Student: The target is a DUF4286 family protein: MTQKNGNAPSQHIGTTVLVVTMEVDEADEVEFNKWYNEQHLPERMAIPGYVSARRFKLEVENNNNALKYLCIWEMEDGSPLQSEMYKDQNTHPTELYLRVNETIKARTRGLYHQVYPEPGTSFEDRSGFHGERLPAHP

The starting binder is a nanobody, numbered sequentially: DVQLVESGGGLVQPGGSLRLSCVASGFKFNNRYMGWVRQAPGKGLEWVSEIEFGIATWYADSVKGRFAISRDNAKNTLYLQMNRLKPEDTAVYYCARGEGLLGRFKYAGQGTQVTVSS

The two are predicted to dock like this:
Amino acid sequence: MTQKNGNAPSQHIGTTVLVVTMEVDEADEVEFNKWYNEQHLPERMAIPGYVSARRFKLEVENNNNALKYLCIWEMEDGSPLQSEMYKDQNTHPTELYLRVNETIKARTRGLYHQVYPEPGTSFEDRSGFHGERLPAHP
Amino acid sequence: DVQLVESGGGLVQPGGSLRLSCVASGFKFNNRYMGWVRQAPGKGLEWVSEIEFGIATWYADSVKGRFAISRDNAKNTLYLQMNRLKPEDTAVYYCARGEGLLGRFKYAGQGTQVTVSS
């Protein structure tokens, strides 16, 4: 990261992701997204050890089990979830959060440590698979 | 109706282990912080442990490193694994539902007795 012109940090890749999915009814989406985008992302990202956060909306599913919204929280490791800042934020919720939390119909969470490639790196080899393959079935 | 039903207490020797369970109904379990509070004979309520939605956990200093809180959201069940129990852990343990703030509970169950003695 350079300080001279601001906006071109080196890409930092965390070793850990917190994967969160949530379901809300259509009528509640406006306030849900407002809370997420304007409060939740900024407040968590201010905690040392969060690397990035990206939000996604479901486009397709094949088994009726996916929830409509996904957030991927990238972290250097799991330690931000044990931090005093995280605890402090959870001690002092906003009225907006309290309303939104009541509208969330379902959620899932998983904390995942990178197992491959080496943690903190990404798989970028584009040469493809060159091992033996089975012949086409008639 | 909110219902919280604790179980798993009992008599155990110092150094022993117990696992408490709490089955919840009447609310969206996945949307609530859940926790354990305890009341020793002749004392007030003491916050013991709390768990956010399944990931973040917090503990009173007196139990940190010995107790482990967990939850199974599919079964609407909260757990407290208690290891290396001491006589000072003797109390009625209550499962409690959070109200969006750490340490702020509105509902508790009937409790389960844990007695640690020789």

How does it sit?

Tutor: All structures and binding changes here are computed, not measured. In CDR1, N31 hydrogen-bonds to target R107 and the I104 backbone, R32 forms a salt bridge with target E102, and Y33 hydrogen-bonds to target N90. In CDR2, E52 hydrogen-bonds to target Y86, while F53, I55 and W58 cover target L81, Y86, K87, R107 and R109. Binder L101 and L102 lie along the target's K87 to P93 stretch.

Student: Is complex formation favoured or disfavoured by E52Q?

Tutor: Disfavoured, the model predicts. Glutamate rests against target Y86, whereas the glutamine variant cannot be placed reliably. The side chains are similar in size, so the lost negative charge may matter.

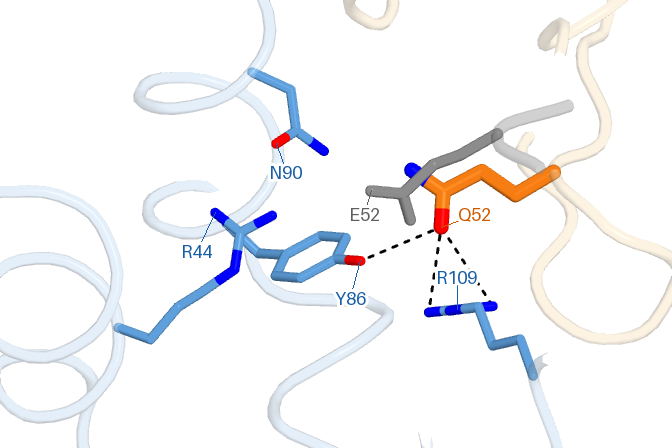
E52Q, with the old side chain gray, the new one orange, and target Y86, N90 and R109 blue. Each close-up shows one of several predicted models, with close polar atoms joined by dashes; the text counts only contacts that most of the models share.

Student: Does A56Y+E99L make a weaker binder?

Tutor: Yes, weaker in the prediction. Binder A56 only grazes target L81 and Y86, and binder E99 grazes target L98. The variant has no dependable pose, and neither mutation can be blamed individually.

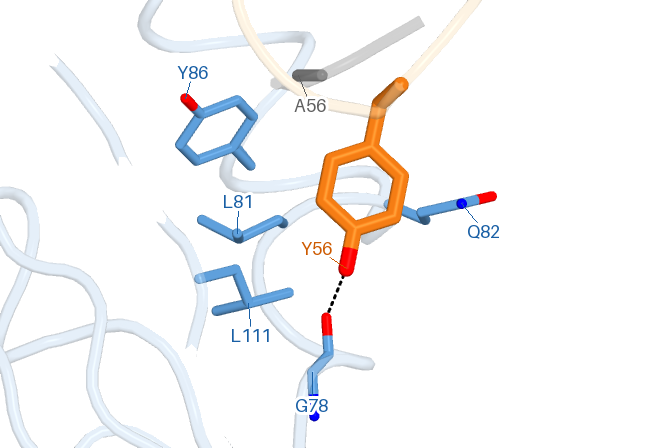
A56Y beside target L81, Q82 and Y86.

Student: Does E52D+A56V bring stronger binding than the start?

Tutor: Yes, stronger binding is predicted, making this the incumbent. D52 trades the contact with target Y86 for a salt bridge to target R109, while V56 settles against target L81 and Y86. Either could help.

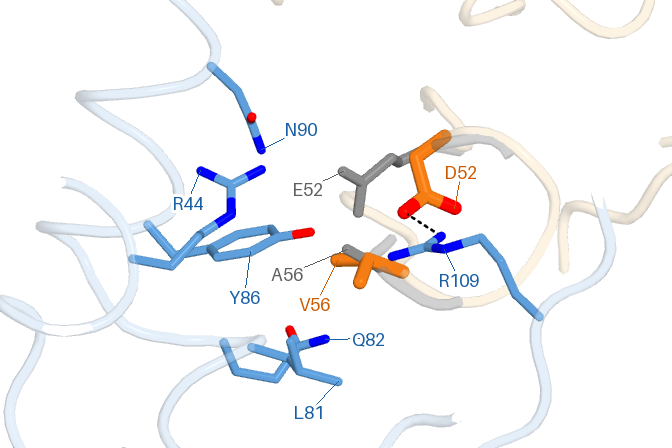
E52D+A56V with target L81, Y86 and R109.

Student: Does K28T+L102F favour complex formation?

Tutor: Predicted formation is about unchanged, so the incumbent stays. Binder K28 hydrogen-bonds to the backbone of target E102, whereas threonine just brushes target I104. F102 keeps leucine's contacts with target K87 and N90, so the ring finds no new partner.

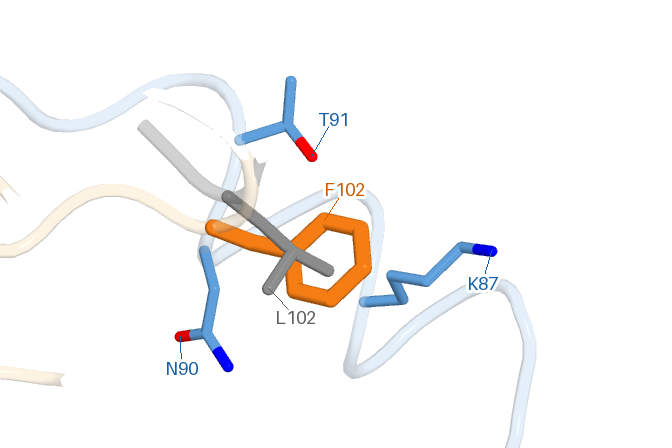
L102F beside target K87, N90 and T91.

Student: Does D52E weaken the binder?

Tutor: No, computed binding is much the same, and D52 stays. Glutamate keeps the salt bridge to target R109 and regains target Y86, while binder N31 loses a hydrogen bond to target N101. Since either acid serves, A56V probably supplies the earlier gain by filling space that alanine leaves.

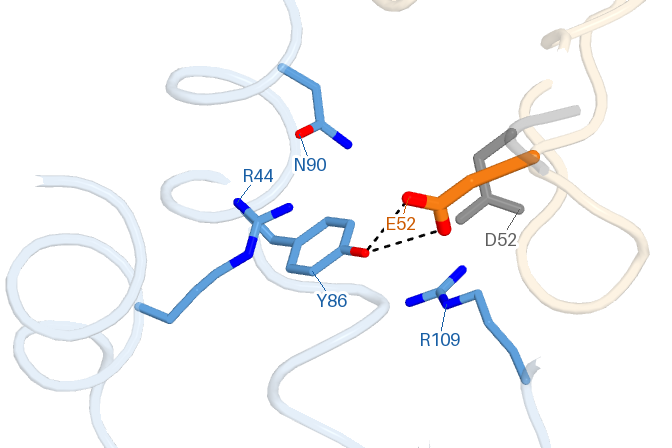
D52E with target Y86 and R109.

Student: Does L101K bind more strongly than the incumbent?

Tutor: Yes, far more strongly in the model, and it takes over. In the incumbent, leucine contacts target P93; lysine reaches target T91 too, although binder K28 and N31 lose hydrogen bonds. A polar tip may suit this spot better, but the contacts don't explain so large a gain.

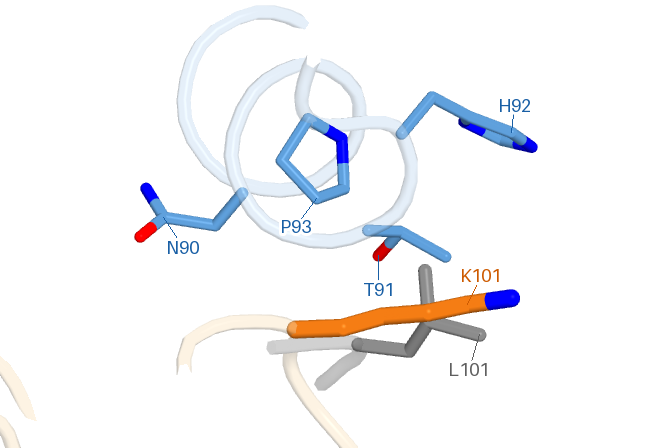
L101K beside target T91, H92 and P93.

Student: Is the complex favoured or disfavoured by R32Y+F53I?

Tutor: Strongly disfavoured in the prediction, with no trustworthy pose. The binder gives up the charge that pairs with target E102 and the ring lying against target R107 and R109. Aromatic faces suit arginine, so either loss could hurt.

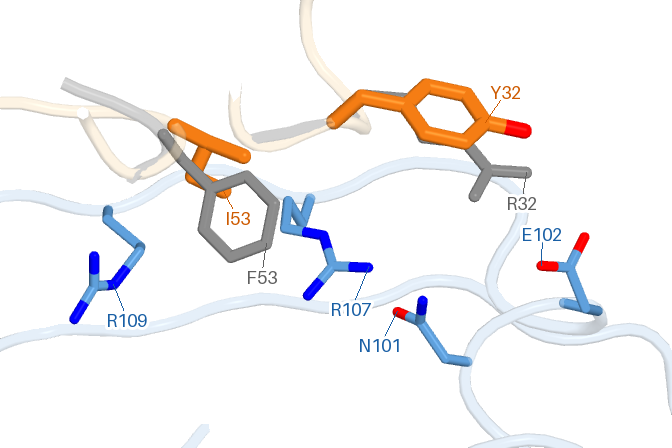
R32Y+F53I laid onto the incumbent's pose, with target E102, R107 and R109.

Student: Does V56Y make a weaker binder?

Tutor: Yes, predicted binding is far weaker. Valine fits against target L81 and Y86, while tyrosine yields no reliable placement. Its ring is probably too large for that space.

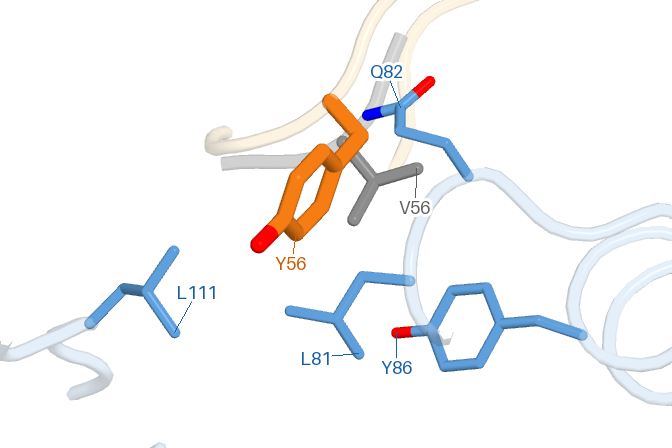
V56Y with target L81, Y86 and L111.

Student: Does V56I strengthen binding?

Tutor: No, modelled binding weakens. Isoleucine keeps target L81 but loses target Y86, suggesting that even one extra carbon disturbs the fit.

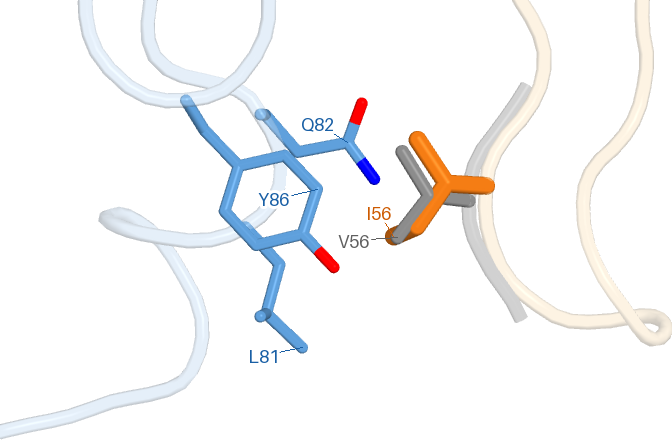
V56I beside target L81, Q82 and Y86.

Student: Does Y33T+I55L favour or disfavour the complex?

Tutor: It is predicted to disfavour it heavily. In the incumbent, Y33 meets target N90, and I55 lies against target R109, G110 and L111. The variant's pose is uncertain; the missing ring or the altered branching could be responsible.

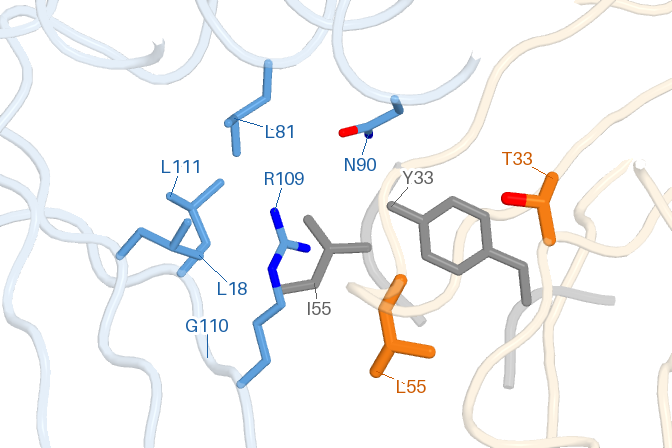
Y33T+I55L with target N90, R109 and L111.

Student: Is the binder weaker with D52W+K101I?

Tutor: Yes, far weaker by computation, and it cannot be positioned with confidence. Tryptophan replaces the acid paired with target R109, and isoleucine puts a hydrophobic group back beside target T91 and P93. Their effects cannot be separated.

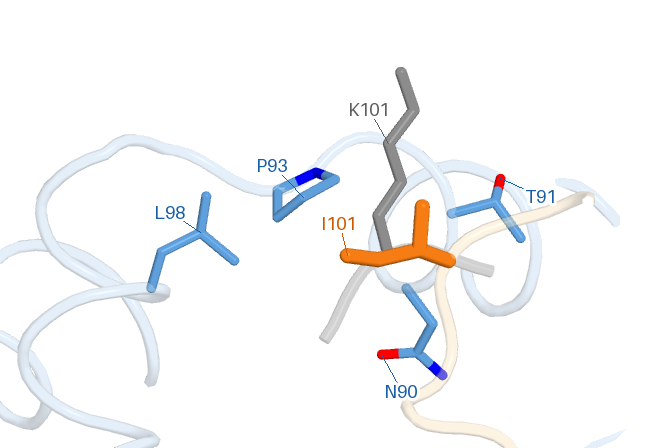
K101I beside target T91 and P93.

Student: Does Y33F+K101Q bring stronger binding than the incumbent?

Tutor: Yes, stronger binding is expected, and both mutations carry forward. F33 loses the hydrogen bond to target N90 but still rests on it. Q101 stays against target P93 and hydrogen-bonds to the backbone of target T91. That bond may help, though neither mutation is tested alone.

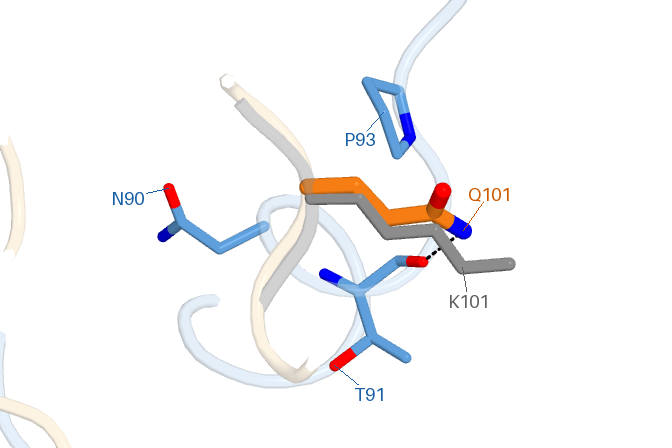
K101Q with target N90, T91 and P93.

Student: Is complex formation favoured by N30D+L102Q?

Tutor: No, the model disfavours it. Binder position 30 scarcely reaches target R107 either way. Q102 keeps the backbone bond to target N90, adds another hydrogen bond there and touches target T91, but leaves target K87. Binder N31 also gains hydrogen bonds, so the contacts don't readily explain the decline.

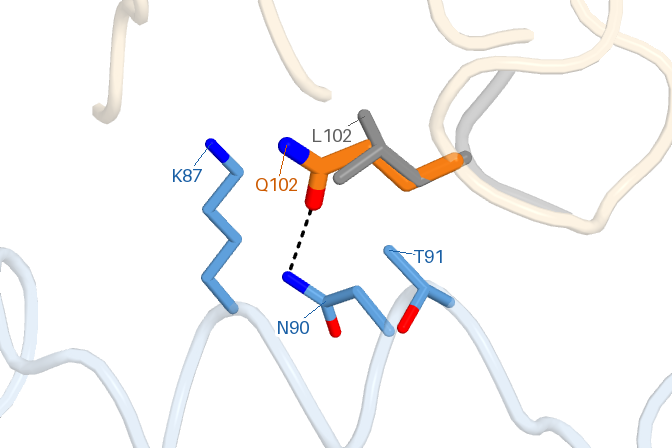
L102Q beside target K87, N90 and T91.

Student: Does N31Y+R32T weaken the binder?

Tutor: Yes, greatly, according to the prediction, and no credible pose emerges. The mutations remove the amide that bonds to target I104 and R107, and the charge facing target E102. Either polar anchor may be important.

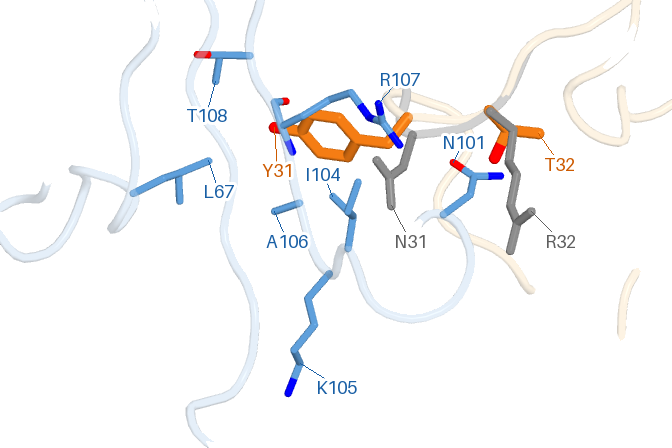
N31Y+R32T laid onto the incumbent's pose, with target N101, I104 and R107.

Student: Does F33W+I55Q bind more strongly than the incumbent?

Tutor: No, computed binding weakens sharply, leaving the pose unresolved. Tryptophan may crowd target N90, where phenylalanine fits, or glutamine may poorly replace isoleucine against target R109 and L111.

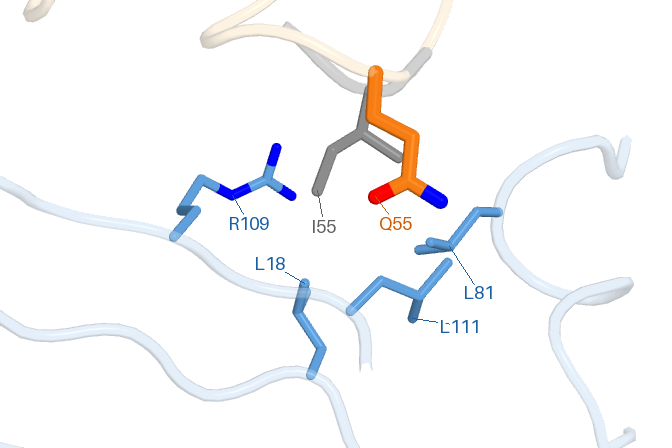
I55Q laid onto the incumbent's pose, with target L81, R109 and L111.

Student: Which design is best overall?

Tutor: The one carrying Y33F+E52D+A56V+L101Q: DVQLVESGGGLVQPGGSLRLSCVASGFKFNNRFMGWVRQAPGKGLEWVSEIDFGIVTWYADSVKGRFAISRDNAKNTLYLQMNRLKPEDTAVYYCARGEGQLGRFKYAGQGTQVTVSS

It is predicted to bind far better than the start, with moderate confidence in its interface.

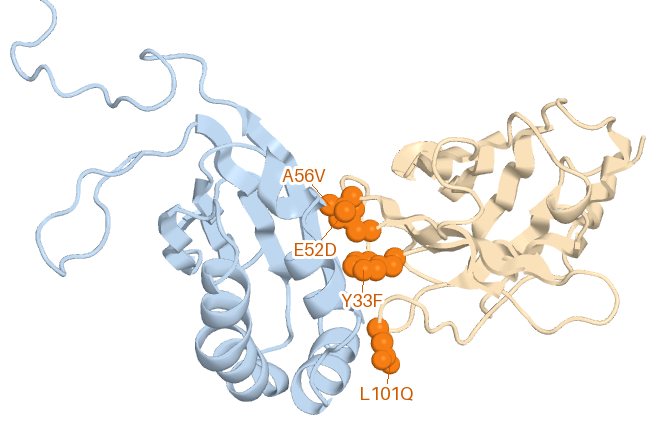
The final complex, with the target pale blue, the binder pale orange and side chains differing from the start as orange spheres.

Student: What does this target want from a binder?

Tutor: The predictions most clearly favour a compact hydrophobe, valine, at binder position 56 against target L81 and Y86, and a long polar side chain at 101 beside target T91 and P93. At binder position 52, either acid can pair with target R109.

With less certainty, because the mutations come in pairs, they favour keeping binder N31 and R32 as polar anchors, phenylalanine or tyrosine at 33 on target N90, and binder F53, I55 and L102 for packing. Binder W58 also lines the interface but is never varied. They argue against neutralising position 52, enlarging 56, or assuming that extra hydrogen bonds guarantee a better design.